Student: The target is a competence protein from Bacillus coahuilensis: MKVMDELNKHTYAIGPAYHEDFTSMIYTNAGYYFSKHKPVELLDRFCHKFGNSYLGSITSVRKQLGYNKKTPIIISPEERLYCFPTISPDKYDCLWLFPKYILQQESDKSLVMFKNGHSLPLNCSYKTYKDQIQKSSHCLLMFTQRKSFQITIKNDEEEE
The starting minibinder is: DNIEAIIKAAFSSNLSDLESALKAAEKELKKMEESGKSSKKRVYKIKFLIKFLKRQIKVLKKQ

Modelled complex:
Amino acid sequence: MKVMDELNKHTYAIGPAYHEDFTSMIYTNAGYYFSKHKPVELLDRFCHKFGNSYLGSITSVRKQLGYNKKTPIIISPEERLYCFPTISPDKYDCLWLFPKYILQQESDKSLVMFKNGHSLPLNCSYKTYKDQIQKSSHCLLMFTQRKSFQITIKNDEEEE
Amino acid sequence: DNIEAIIKAAFSSNLSDLESALKAAEKELKKMEESGKSSKKRVYKIKFLIKFLKRQIKVLKKQ
Repeated sequence: MKVMDELNKHTYAIGPAYHEDFTSMIYTNAGYYFSKHKPVELLDRFCHKFGNSYLGSITSVRKQLGYNKKTPIIISPEERLYCFPTISPDKYDCLWLFPKYILQQESDKSLVMFKNGHSLPLNCSYKTYKDQIQKSSHCLLMFTQRKSFQITIKNDEEEE
Repeated sequence: DNIEAIIKAAFSSNLSDLESALKAAEKELKKMEESGKSSKKRVYKIKFLIKFLKRQIKVLKKQ
């Protein structure tokens, strides 16, 4: 069994491990890995690599945008690393999805498709999924605009 | 343990593998409930694995 203690930039989802000895399943382009860390702990550790924290991101999103339920988090606007939960993060089968790697499609509303050809079944309504996509995109835009304003004074190039 | 094999099969794109994995997971749950000796944590997790397998099967049957 493959084990990983930290997310990487190729992570496209986090979910339950279903395994007695592990808490989380980490989905990457290289395959899926087990972790003893809870999804929020993995996200917080990943945020630290970019000078942020899980709580800091949650607080900023809630305060600035009012998204108080299933709050998306911004890990790094510059790297377009952001994610959202499909259901309450307190629930065991919560999926955290990274829109950077999501392939937008309308053909099957019971799953999420990823750019690498993999898919996962949705555990929320399609309406909830679309709402979370829109909320997380709005979060990225708002936090990118703040950083882009400072960078734009010196450099006119901008990343998504 | 059978659980690791079931988890691995849960990520198959083969409907037959998923249906076999679901049957195996349901059998393991029944054994756990009949014996009463399995941890609450293990029972809890296998119930969610069954739920995941059912969703996967439903998705593949629509294709």

Tutor: Every structure and binding outcome here comes from computation, and nothing is measured.

Student: The first mutant is p.Gln56His, in binder helix 3, where Gln56 rests against target Pro121. What happens?

Tutor: The predicted effect is positive, making this the incumbent. His56 keeps the proline contact, perhaps fitting it better with a flat ring. Binder Gln63 gains a hydrogen bond to target Asp108, though binder Arg55 loses its salt bridge to target Asp93.

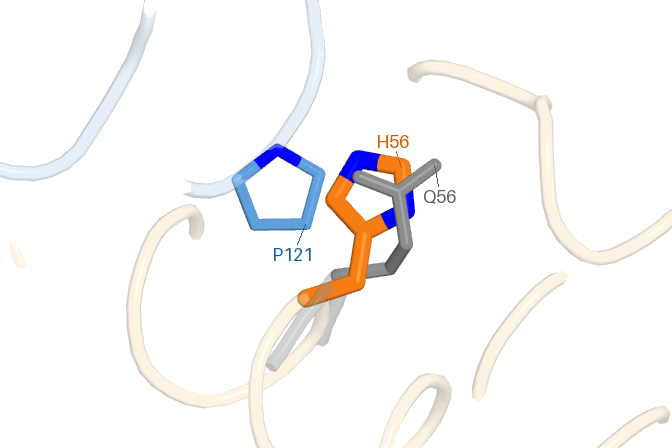
The p.Gln56His swap beside target Pro121, with the old side chain gray, the new one orange and target residues blue. Each close-up shows one of several predicted models, with close polar atoms joined by dashes; the text counts only contacts that most of the models share.

Student: What about p.Ile7Val in helix 1? Ile7 touches target Tyr18, His19 and Phe34.

Tutor: That has a large negative predicted effect. Valine, one carbon shorter, reaches only Tyr18, and binder Lys45 loses a hydrogen bond to the target backbone. Isoleucine's extra reach probably helps seat the helix.

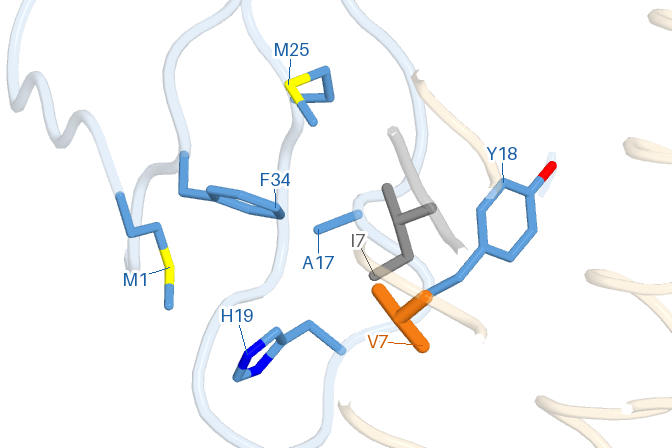
The p.Ile7Val swap near target Tyr18, His19 and Phe34.

Student: Phe52, in helix 3, lies against target Tyr18 and Pro121. How does p.Phe52Trp fare?

Tutor: The predicted effect is strongly negative. Tryptophan touches both, but binder Phe11 loses target Leu120. The bigger ring may nudge the binder out of position.

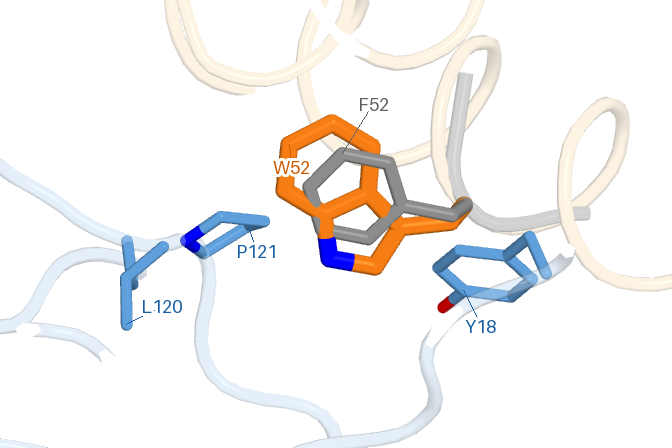
The p.Phe52Trp swap with target Tyr18, Leu120 and Pro121.

Student: And p.Lys45Leu? This helix 3 lysine contacts target Tyr18, His19 and Tyr92, and hydrogen-bonds to the backbone of His19 and Phe22.

Tutor: It is strongly negative in the prediction, with no reliable bound arrangement. Leucine's side chain cannot donate hydrogen bonds, so an anchor is probably lost.

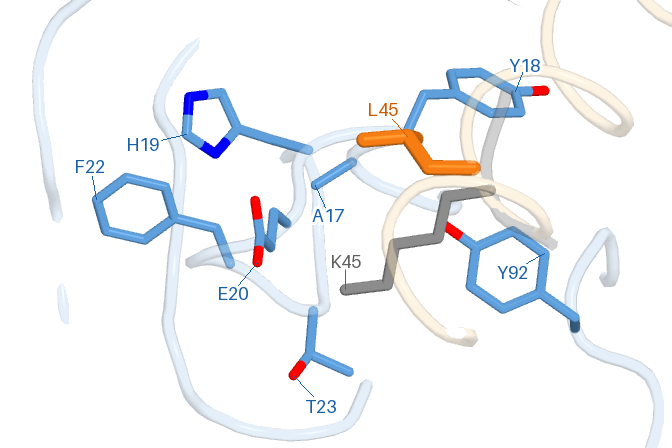
The p.Lys45Leu swap, overlaid on the incumbent's pose, near target Tyr18, His19, Phe22 and Tyr92.

Student: Nearby, binder Arg42 forms a salt bridge with target Glu20. What does p.Arg42Ile do?

Tutor: Its predicted effect is negative. Isoleucine still touches Glu20 but has no charge to pair with it, which likely explains the cost.

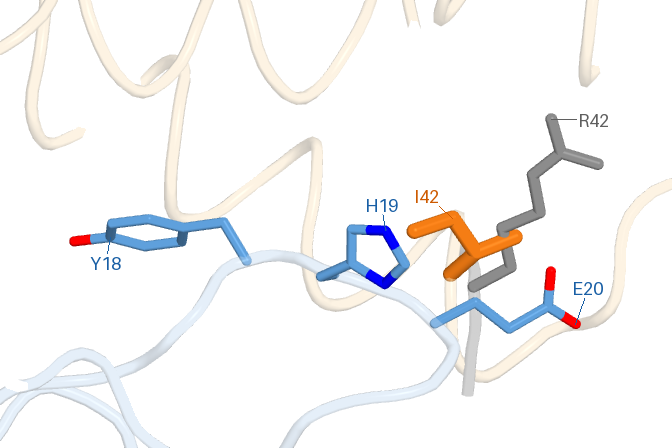
The p.Arg42Ile swap beside target Glu20.

Student: And p.Arg42Glu, replacing that same salt-bridging arginine?

Tutor: Here the predicted effect is negative and large. Glu42 puts a negative charge beside target Glu20. Attraction, neutrality and repulsion rank in that order, suggesting that charge matters here.

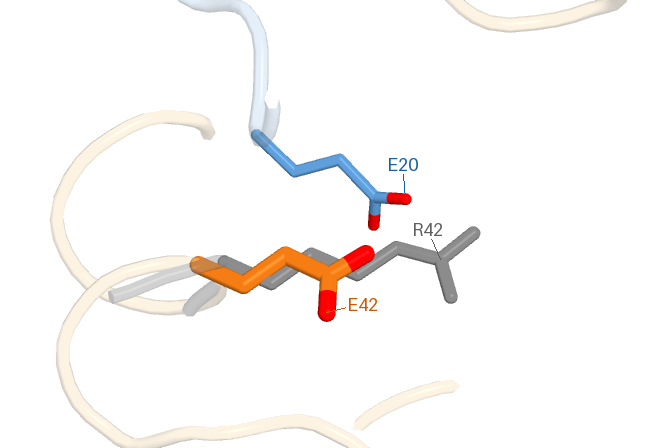
The p.Arg42Glu swap facing target Glu20.

Student: How about p.Phe52Val, at the ring touching target Tyr18 and Pro121?

Tutor: A strongly negative effect is predicted, and the binder finds no dependable placement. Valine is hydrophobic but presumably too short to span those residues.

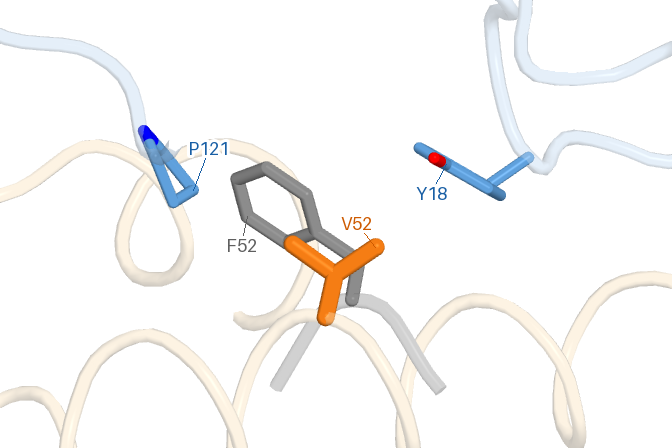
The p.Phe52Val swap with target Tyr18 and Pro121.

Student: Suppose p.Phe52Leu comes with p.Arg55Tyr. Besides the Phe52 contacts, that involves binder Arg55, which lies against target Pro121 and Asn123.

Tutor: Together their predicted effect is strongly negative, again without a trustworthy bound structure. Losing the phenyl ring may contribute, but the two swaps cannot be separated.

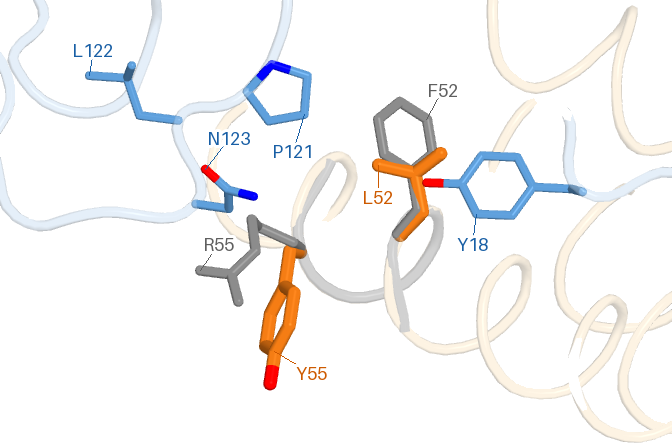
The p.Phe52Leu and p.Arg55Tyr swaps, overlaid on the incumbent's pose, near target Tyr18, Pro121 and Asn123.

Student: What if p.Phe52Glu replaces the ring between target Tyr18 and Pro121?

Tutor: The predicted effect is negative by a wide margin. Glutamate keeps Tyr18 but loses Pro121. A charge probably suits this largely nonpolar spot poorly, and the mutants together suggest it needs phenylalanine's size and shape.

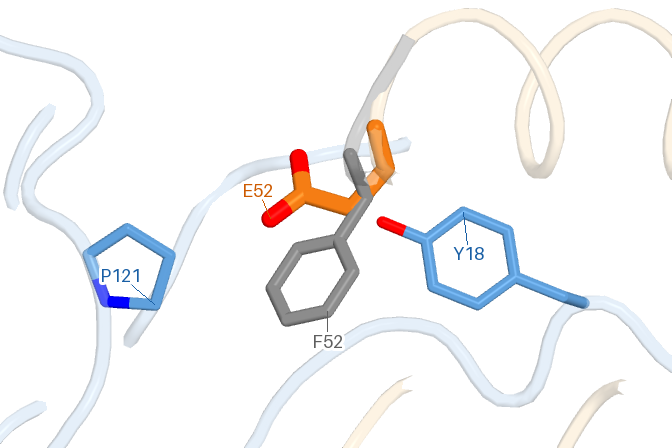
The p.Phe52Glu swap with target Tyr18 and Pro121.

Student: In helix 1, Phe11 touches target Met25, Tyr27 and Leu120. What comes of p.Phe11Asn?

Tutor: A positive predicted effect, and this becomes the incumbent. Asn11 hydrogen-bonds to target Tyr27, touches Tyr32, and bonds through its backbone to His118. Binder Lys8 now meets Tyr32, and binder Ser13 hydrogen-bonds to target Ser119. The smaller polar residue may let this region settle closer, outweighing some contacts lost elsewhere.

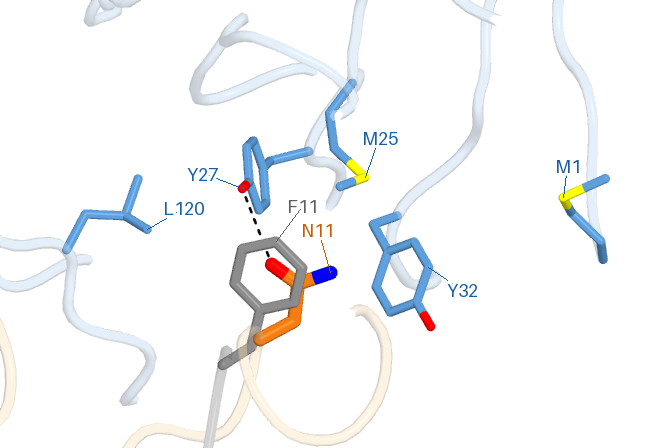
The p.Phe11Asn swap among target Met25, Tyr27, Tyr32 and Leu120.

Student: What about p.Glu26Lys in helix 2? Glu26 has no consistent contact with the target.

Tutor: The predicted effect is neutral, so the incumbent stays. Lysine makes no lasting contact either, so the charge reversal is probably too remote to matter.

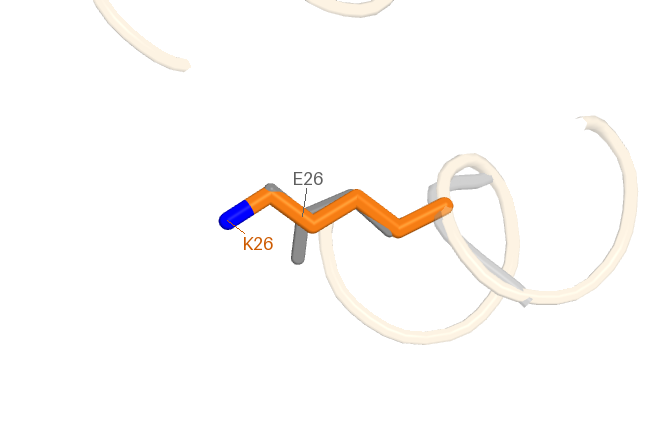
The p.Glu26Lys swap, with no target residue close enough to draw.

Student: Consider p.Ile3Leu with p.Lys62Gln. Ile3, in helix 1, grazes target Tyr18 and His19, while Lys62, in helix 3, brushes target Lys109.

Tutor: Their predicted effect is negligible, and neither is kept. Leu3 skims Tyr18 and Gln62 skims Lys109. Such marginal contacts likely contribute little.

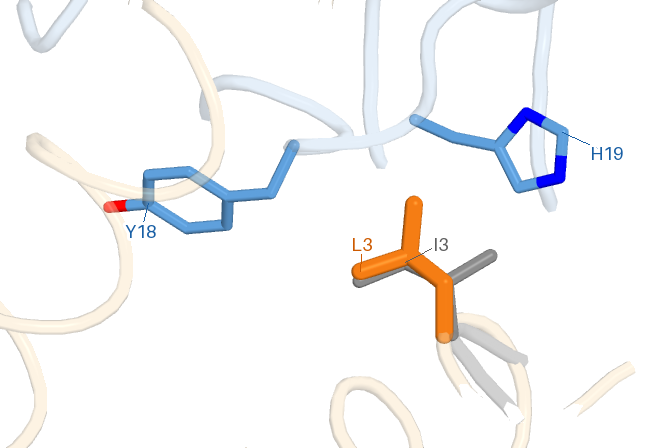
The p.Ile3Leu swap near target Tyr18 and His19.

Student: And p.Phe52Trp with p.Val59Tyr? Phe52 now touches target Tyr18, Leu120 and Pro121, and Val59, further along helix 3, meets target Ser110 and Leu111.

Tutor: For this pair, the predicted effect is strongly negative. Tyr59 retains valine's partners, but Trp52 loses Leu120, and binder Ile7 and Lys8 lose contacts too. Tryptophan alone was already costly, so this says little about tyrosine.

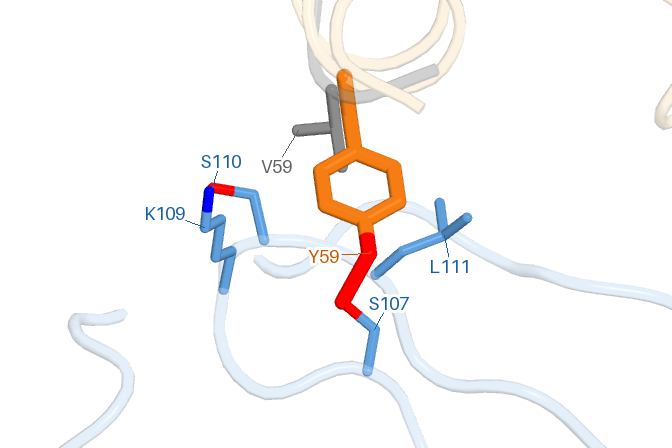
The p.Val59Tyr swap near target Ser110 and Leu111.

Student: How does p.Phe48His with p.Val59Ala fare? Phe48, in helix 3, contacts target Tyr18, Tyr92 and Asp93, and Val59 still meets Ser110 and Leu111.

Tutor: The predicted effect is positive, and both swaps enter the incumbent. His48 keeps those neighbors and adds a hydrogen bond to Asp93, while Ala59 keeps valine's contacts. A polar ring plausibly suits the aspartate, but neither swap can be credited alone.

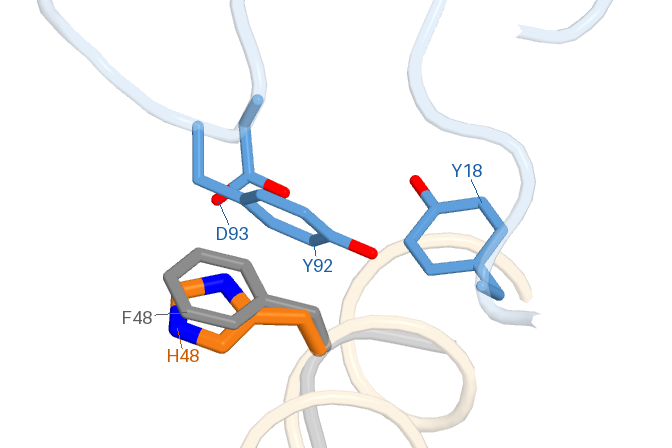
The p.Phe48His swap with target Tyr18, Tyr92 and Asp93.

Student: What about p.Glu4Tyr with p.Ser13Gln? Glu4, in helix 1, hydrogen-bonds to target His19, and Ser13, in a loop, to target Ser119.

Tutor: The predicted effect is about nil, leaving the incumbent unchanged. Tyr4 trades His19 for target Met1 and Phe34. Gln13 keeps the Ser119 bonds and also touches target His118. Gains and losses may cancel.

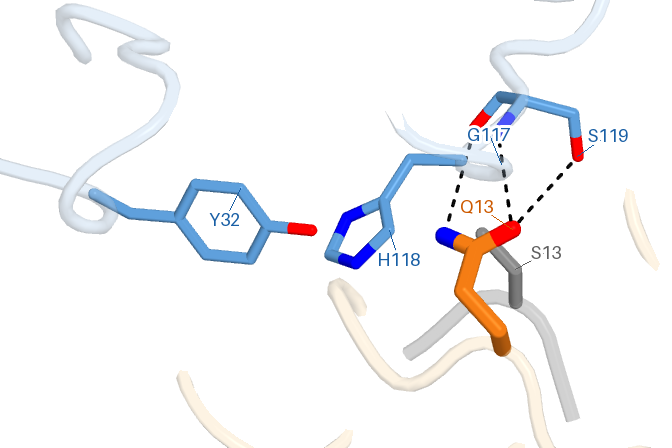
The p.Ser13Gln swap near target His118 and Ser119.

Student: Leu49, in helix 3, sits against target Tyr18. What does p.Leu49Tyr do?

Tutor: It has a negative predicted effect. Tyr49 still meets Tyr18, but hydrogen bonds vanish between binder Asn11 and target Tyr27, and between binder Lys41 and the backbone of target Glu20. The added bulk may shift the binder.

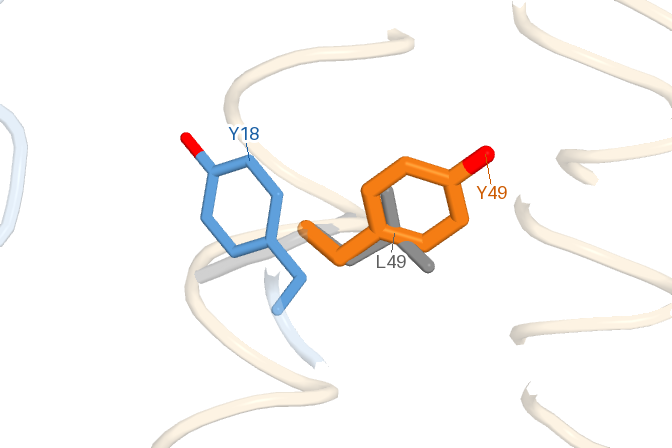
The p.Leu49Tyr swap beside target Tyr18.

Student: Which design comes out best overall?

Tutor: The one carrying p.Phe11Asn, p.Phe48His, p.Gln56His and p.Val59Ala. Its interface is modelled with confidence, and the predicted effect relative to the start is strongly positive.
Its sequence is: DNIEAIIKAANSSNLSDLESALKAAEKELKKMEESGKSSKKRVYKIKHLIKFLKRHIKALKKQ

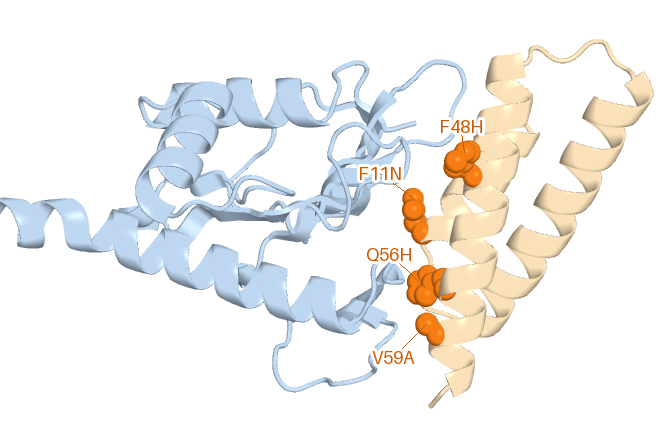
The final complex, with the target pale blue, the binder pale orange and the changed side chains as orange spheres.

Student: So what does this target want from a binder?

Tutor: The predictions favor closely fitted hydrophobic side chains around target Tyr18: isoleucine at binder position 7, leucine at 49 and phenylalanine at 52, which also reaches Pro121. Beside them, they favor Lys45 bonding to the target backbone and a positive charge at 42, facing Glu20.

They also favor asparagine at binder position 11, bonding to target Tyr27, and histidine at 56, against Pro121 and bonding to Ser119 in the final model. Histidine at 48, by target Asp93, and alanine at 59 are supported only as a pair.

They disfavor shortening Ile7, enlarging Leu49, replacing Phe52 with something larger, smaller or charged, removing Lys45's hydrogen bonds, and placing an acid opposite target Glu20.